# Shaping a minibinder against an Rrf2 family regulator

The target is an Rrf2 family transcriptional regulator from a Chloroflexota bacterium: MRFWINRRTDYAIRVILGLAKYPPGTRIAAQQLSEDMLIPLSLLYSLLKDLIRAKLVKTYPGPKGGLELARPADQITLRDVIEAMDRLPQVSECVTEPGVCPFANACPVRRRWARIHRLVLRELERTTFADLVKETKQPFSTGRWEISTEV

The starting binder has 94 residues: DLEKLAEAMINAKDAQEMENYLLYMFAQHDDAEEVVKKVAKQVYEKQEENPISYIKEYIIYKFLGALLIGEDDIDEEEVAELFALAKKYYKKAQ

Modelled complex:
Amino acid sequence: MRFWINRRTDYAIRVILGLAKYPPGTRIAAQQLSEDMLIPLSLLYSLLKDLIRAKLVKTYPGPKGGLELARPADQITLRDVIEAMDRLPQVSECVTEPGVCPFANACPVRRRWARIHRLVLRELERTTFADLVKETKQPFSTGRWEISTEV
Amino acid sequence: DLEKLAEAMINAKDAQEMENYLLYMFAQHDDAEEVVKKVAKQVYEKQEENPISYIKEYIIYKFLGALLIGEDDIDEEEVAELFALAKKYYKKAQ
């Protein structure tokens, strides 16, 4: 049975939240983001590769380069980030895996799991990072990572 | 245009500029790893004992190690060597 969010996806959510707190057009260094959001720098590089390929983050080369969100924070949802990093959370295999349960069409328990699954997806889809930034009262503590083996 | 990016990396003036090039190159080019390894060698050869050069080497090796950890067929010995090089150059830059 799989839980909602693995650790890597939790860190990816931090990345998007950290970028979302800056005004549009602000390019942030990855080292600064690592310190701001307490993400080990080596993990951050791996996360950024995935997030840039998913078109959630943009990178710019050179001395005036850096990172920014690929689109406005009010157009990026929790669902967008979770899907980019992994597959959507599974409530039960009988809802999300075709042919897993022989009773699928007749099962009242399956209908209850299907409803719960839809409620979860709806909440993930309506939660934007613009909303999450407004709810953030205090920035994460700054940490220093010289060399990290955490993955 | 990978050759132009490699030359720009050699001339990068700080860690942030180098990092920006690395992130851009690996997002745009599948063959960036070999080019970046050549750049690391050239940065070492072209710079005397210079904190800027040591920081550039640190960022390159840390970045390469970080990307290899994300692969399915992890060469743990290579990853350890890359992070050891990164640590070495970080200390030299202090």
């Amino acid at each position: 049975m799989r839980f909602w969010i693995n650790r890597r996806t939790d860190y990816a959510i931090r990345v998007i939240l950290g970028l979302a707190k800056y005004p549009p057009g602000t390019r942030i260094a990855a080292q600064q983001l690592s310190e701001d959001m307490l993400i080990p720098l080596s993990l951050l590089y791996s996360l950024l590769k995935d997030l840039i390929r998913a078109k959630l983050v943009k990178t710019y080369p050179g001395p005036k380069g850096g990172l920014e969100l690929a689109r406005p924070a009010d157009q990026i949802t929790l669902r967008d980030v979770i899907e980019a990093m992994d597959r959507l959370p599974q409530v039960s295999e009988c809802v999300t895996e075709p042919g897993v349960c022989p009773f699928a069409n007749a099962c009242p328990v399956r209908r209850r799991w299907a409803r719960i699954h839809r409620l979860v997806l709806r909440e993930l889809e309506r939660t934007t990072f613009a909303d999450l930034v407004k709810e953030t009262k205090q920035p994460f503590s700054t940490g220093r990572w010289e060399i990290s083996t955490e993955v | 245009d990978l050759e132009k990016l490699a030359e720009a990396m050699i001339n990068a003036k700080d860690a942030q500029e180098m990092e920006n090039y690395l992130l851009y190159m690996f997002a745009q080019h599948d063959d960036a790893e070999e080019v970046v390894k050549k750049v690391a060698k050239q940065v070492y050869e072209k710079q005397e004992e210079n904190p800027i050069s040591y920081i550039k080497e640190y960022i390159i090796y840390k970045f390469l190690g970080a990307l290899l950890i994300g692969e399915d067929d992890i060469d743990e010995e290579e990853v350890a060597e890359l992070f050891a090089l990164a640590k070495k150059y970080y200390k030299k830059a202090q």

The target site combines a loop bearing Pro61, Gly62 and Pro63, a patch around Ala30 and Gln31, and a helical face running from Leu41 through Tyr45 to Arg53. The binder's second helix reaches all three, while its fourth lies against the helical face. All structures and binding effects here are predicted by computation, not measured in a laboratory. Each design modifies the best one so far, called the working design.

Design 1. What Tyr24Phe and Ala66His do together is boost predicted binding. Phe24 keeps target Pro61 but leaves Thr59. His66 retains alanine's contacts with target Ser42 and Tyr45, reaches Leu41 and hydrogen-bonds to Ser42. The binder also shifts position, and neither change can take sole credit. Both enter the working design.

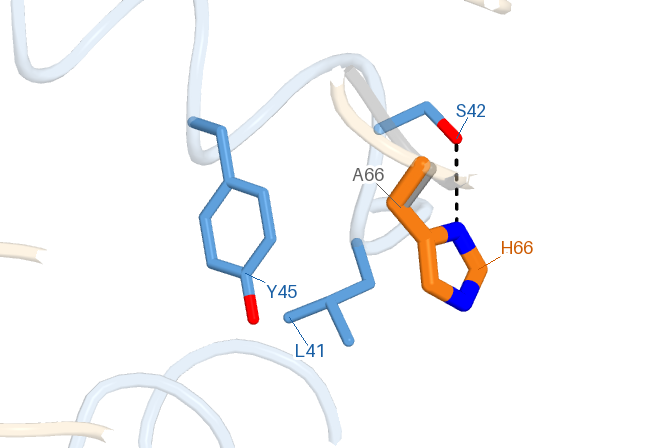
Ala66His beside target Leu41, Ser42 and Tyr45, with the old side chain gray, the new one orange and target residues blue. Throughout, dashed lines are the polar contacts of just the one model drawn; the discussion ignores those that don't recur across predictions.

Design 2. Against the target, the form with Glu19Thr and His66Met is predicted to perform far worse than the working design. Glu19 hydrogen-bonds to target Tyr45 and the Gln31 backbone, whereas the shorter threonine only grazes Tyr45. Met66 preserves histidine's packing but loses the hydrogen bond to target Ser42. Either loss could matter, and both changes are discarded.

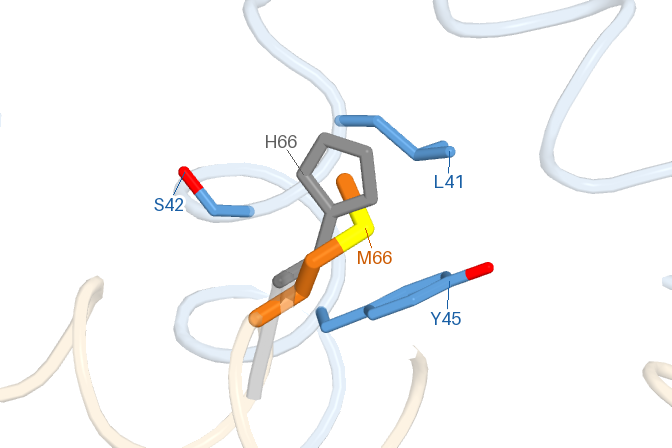
His66Met beside target Leu41, Ser42 and Tyr45.

Design 3. The Glu17Leu variant's engagement with the target is expected to fade sharply. Both side chains rest against target Gly62 and Pro63, so the contacts do not explain the drop. Perhaps this position suits a charged, water-friendly group better than a hydrocarbon. Glu17 stays.

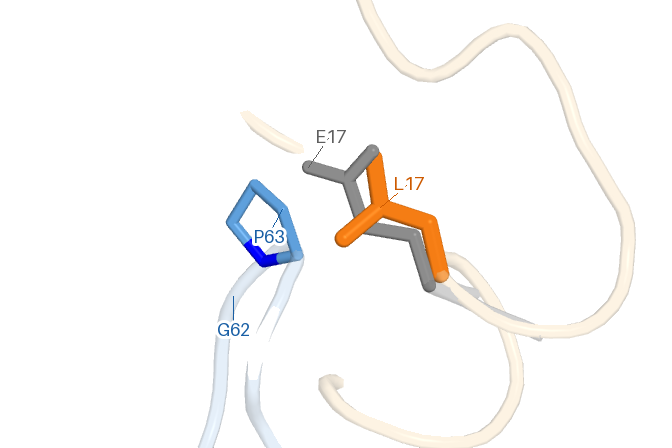
Glu17Leu beside target Gly62 and Pro63.

Design 4. As a result of Leu23Val, predicted affinity is gained. Valine touches target Tyr45 just as leucine does, and binder Phe24 now reaches target Thr59. The smaller side chain may let the helix settle more snugly. Val23 is carried forward.

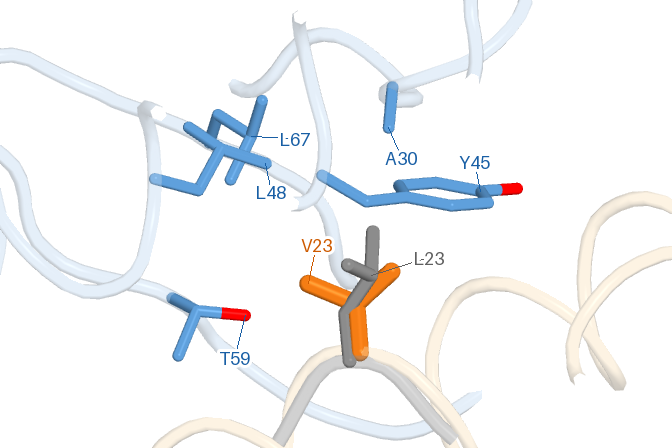
Leu23Val among target Ala30, Tyr45, Leu48, Thr59 and Leu67.

Design 5. If we introduce Val23Ala, we see much looser modelled binding. Alanine loses target Tyr45 and finds no lasting partner. Elsewhere, the binder loses Ala27's contact with target Ile52, Asp30's salt bridge to Arg53 and His66's hydrogen bond to Ser42. Valine, which stays, seems to strike a balance between leucine's bulk and alanine's short reach.

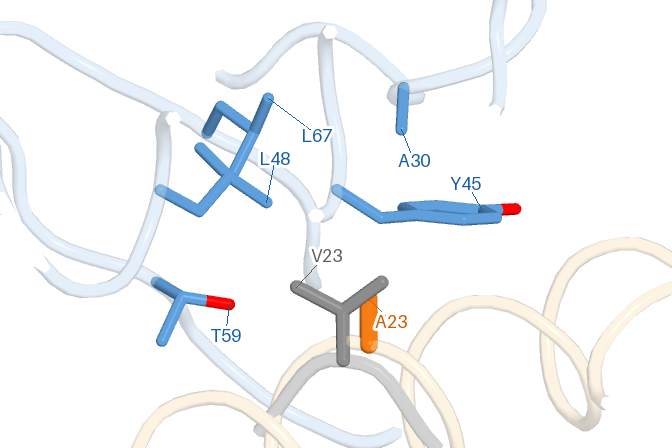
Val23Ala among target Ala30, Tyr45, Leu48, Thr59 and Leu67.

Design 6. Together, Glu17Phe and Glu19Asn greatly reduce predicted binding. Phe17 still meets target Gly62 and Pro63. Asn19 touches target Gln31 but gives up Ala30 and glutamate's hydrogen bonds, plausibly because it is shorter and uncharged. The two effects cannot be separated, and neither change is kept.

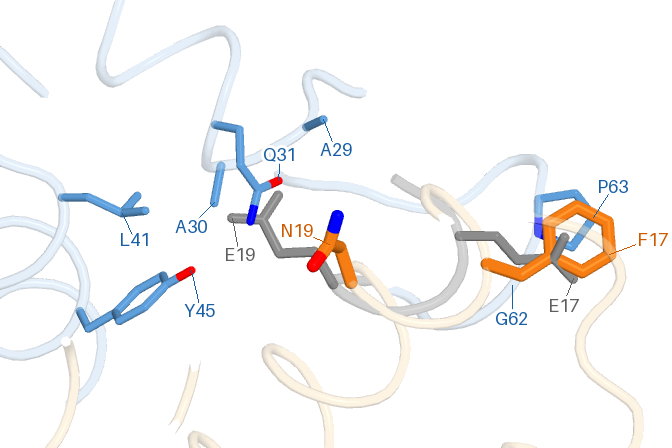
Glu19Asn and Glu17Phe near target Ala30, Gln31, Tyr45, Gly62 and Pro63.

Design 7. The form with Asp30Ser and Ile69Arg is predicted to perform on a par with the working design. Ser30 keeps a backbone hydrogen bond to target Lys49 but loses the Arg53 salt bridge. Arg69 only brushes target Ser42, where isoleucine packs. The salt bridge may be dispensable, unless the changes offset each other. Neither is adopted.

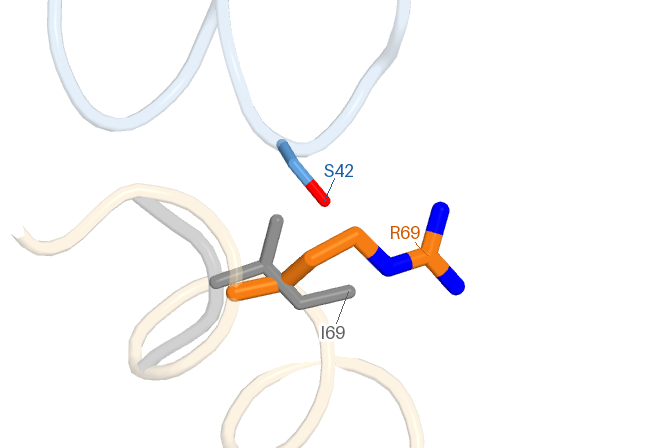
Ile69Arg beside target Ser42.

Design 8. The Gly70Glu variant's engagement is expected to remain steady. Glycine has no consistent partner, while glutamate lies against target Ser42, Leu43 and Ser46. Added contact evidently need not improve a design, and Gly70 remains.

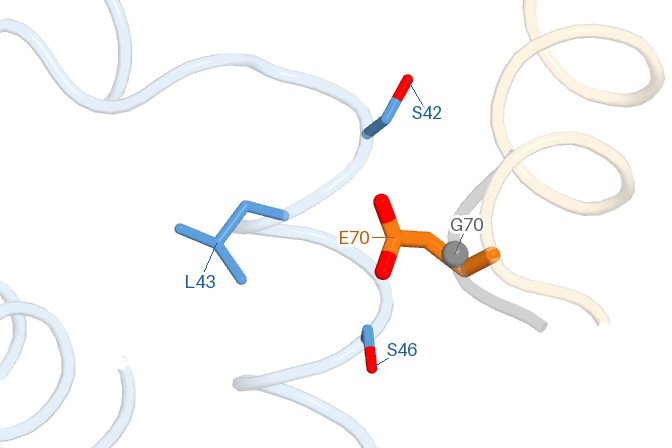
Gly70Glu beside target Ser42, Leu43 and Ser46.

Design 9. As a result of Asn20Leu, much predicted affinity is lost. Asparagine fits against target Pro61 and Gly65 and hydrogen-bonds to the Gly62 backbone. Leucine touches Gly65 and Gly66 but has no polar side-chain group to make that bond. This glycine-rich loop appears to reward a partner for its backbone, and Asn20 is retained.

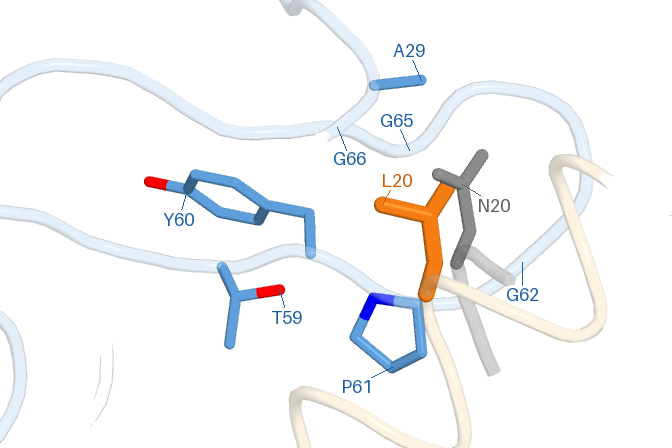
Asn20Leu near target Pro61, Gly62, Gly65 and Gly66.

Design 10. If we introduce Glu19Gln and Tyr21Trp, computed binding becomes far looser. Trp21 covers target Pro61 and Gly62 as tyrosine does. Gln19, though similar in size to glutamate, loses its hydrogen bonds and scarcely meets target Gln31. This suggests that the carboxylate matters, although tryptophan's bulk may contribute. Both changes are dropped.

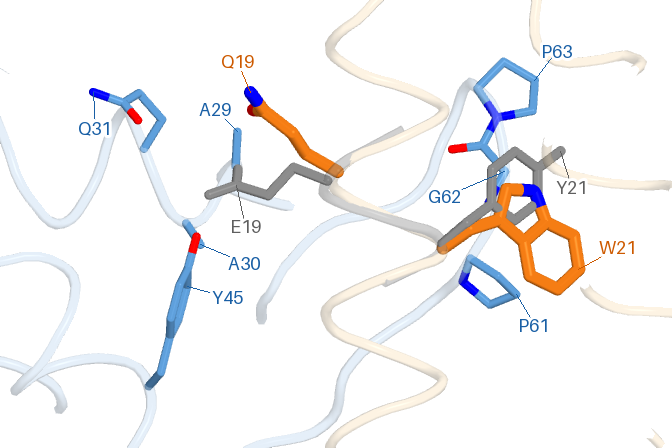
Glu19Gln and Tyr21Trp near target Ala30, Gln31, Tyr45, Pro61 and Gly62.

Design 11. What Phe24Glu does is reduce predicted binding. In the working design, the ring spans target Thr59, Tyr60 and Pro61. Glutamate misses Tyr60 and brings charge to a surface that probably prefers a nonpolar partner. Phe24 stays.

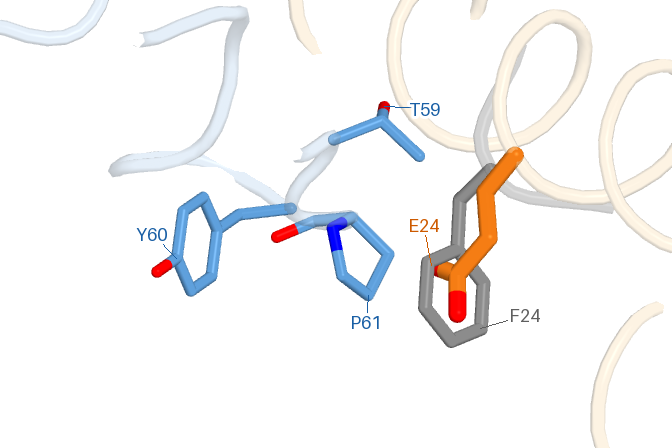
Phe24Glu beside target Thr59, Tyr60 and Pro61.

Design 12. Against the target, the Leu67Val form is expected to perform about as well as the working design. Valine rests on target Tyr45, which leucine only skims, but binder Phe26 loses target Lys49. Such small adjustments may cancel, and the binder keeps Leu67.

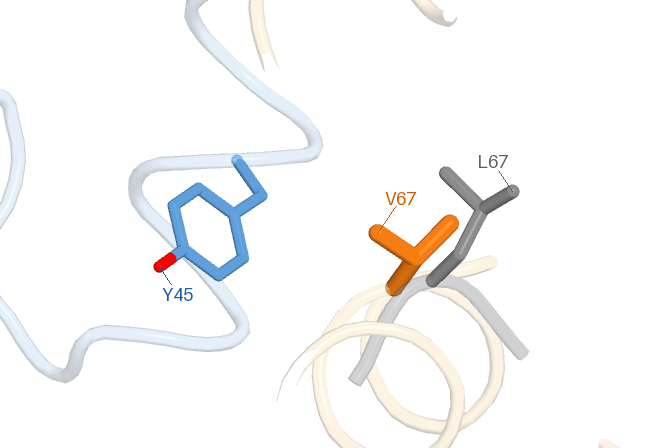
Binder change Leu67Val beside target Tyr45.

Design 13. The Glu19His variant's predicted engagement fades. Histidine makes only glancing contact with target Gln31 and loses the hydrogen bonds to its backbone and to Tyr45. Binder Gln16, Val23 and Ala27 also lose contacts. Made alone, this change gives the most direct evidence for Glu19, which is retained.

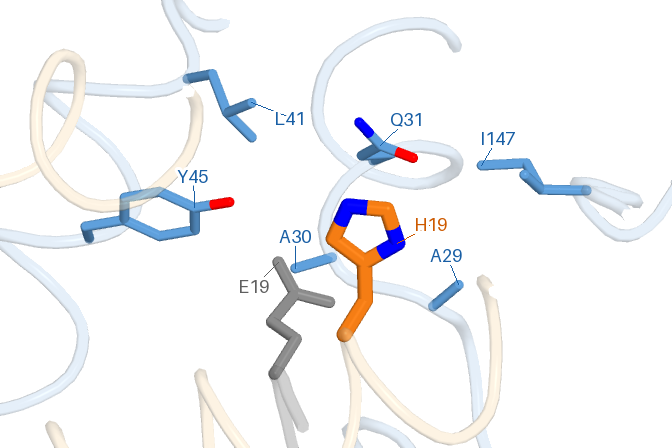
Glu19His near target Ala29, Ala30, Gln31 and Tyr45.

Design 14. With Phe24Ile, a great deal of computed affinity is lost. Isoleucine keeps target Thr59 and Pro61 but, like glutamate, misses Tyr60, and binder Asn20 slips off Pro61. Nonpolar character alone seems insufficient, so the ring's broad, flat shape probably matters. The change is discarded.

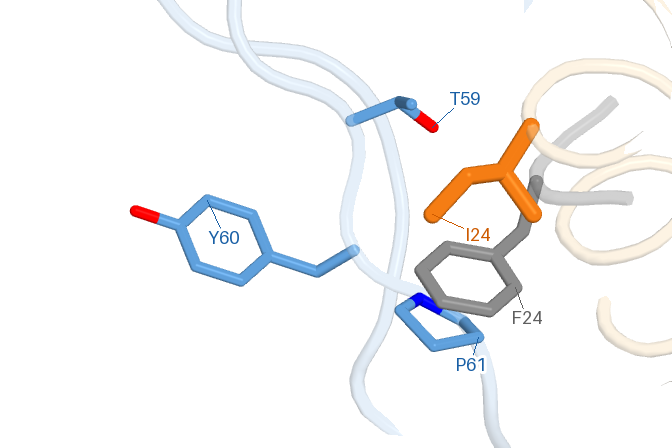
Phe24Ile beside target Thr59, Tyr60 and Pro61.

Design 15. If we introduce Phe26Ile and Ile69Leu, we see tighter predicted binding. Both positions keep their target partners: Tyr45 and Lys49 for Ile26, and Ser42 for Leu69. Binder Glu71 gains a salt bridge to target Lys49, while His66 loses its hydrogen bond to Ser42. The new bridge may explain the gain, but neither change is tested alone. Both join the working design.

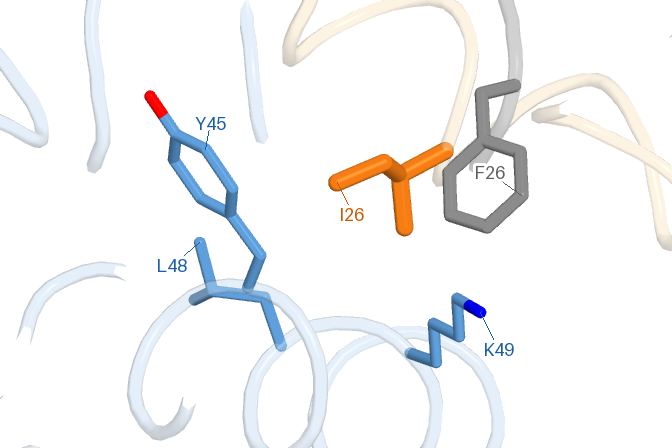
Phe26Ile beside target Tyr45, Leu48 and Lys49.

Design 16. The effect of Asn20Val with Lys62Trp is to reduce predicted binding. Val20 touches target Pro61, Gly65 and Gly66 but, like leucine, lacks the bond to the Gly62 backbone. Binder Trp62 trades lysine's hydrogen bond to target Gln31 for contact with Leu41. The added packing apparently fails to repay the lost polar bonds, and neither change is kept.

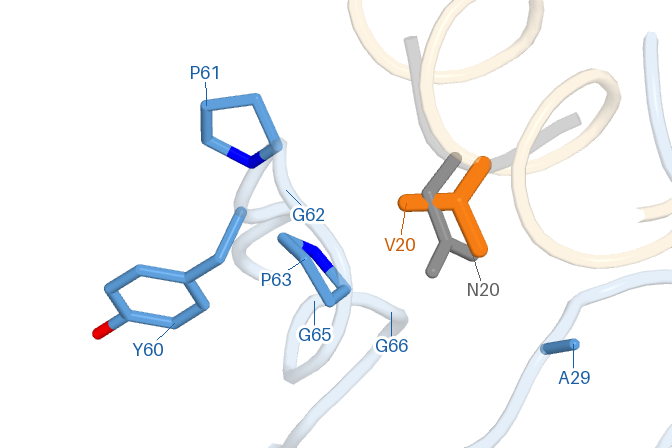
Asn20Val near target Pro61, Gly62, Gly65 and Gly66.

The best overall is design 15, which carries Leu23Val, Tyr24Phe, Phe26Ile, Ala66His and Ile69Leu. It is predicted to bind far better than the starting binder, with a confidently modelled interface.

Its sequence is: DLEKLAEAMINAKDAQEMENYLVFMIAQHDDAEEVVKKVAKQVYEKQEENPISYIKEYIIYKFLGHLLLGEDDIDEEEVAELFALAKKYYKKAQ

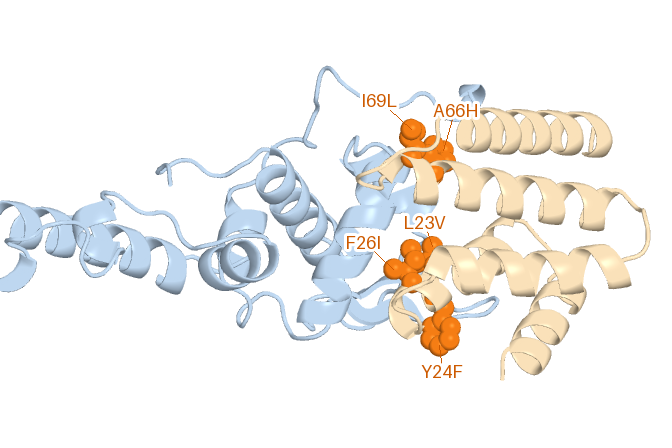
The final complex, with the target pale blue, the binder pale orange and side chains that differ from the start as orange spheres.

For this target, the predictions favor an interface carried by the binder's second helix. Its polar anchors are Glu19, bonding to target Tyr45 and the Gln31 backbone, and Asn20, bonding to the target's Gly62 backbone. Beside them, position 23 prefers a mid-sized valine against target Tyr45, and position 24 an aromatic ring across target Thr59, Tyr60 and Pro61. Position 17 prefers glutamate, for reasons the contacts leave open. Binder Ile26, His66 and Leu69 suit the target's helical face, although their support comes only from paired changes, and binder positions 30, 67 and 70 appear more tolerant. The changes to avoid are hydrophobic residues at binder positions 17 and 20, loss of the carboxylate at 19, shrinking 23 to alanine and removing the ring at 24.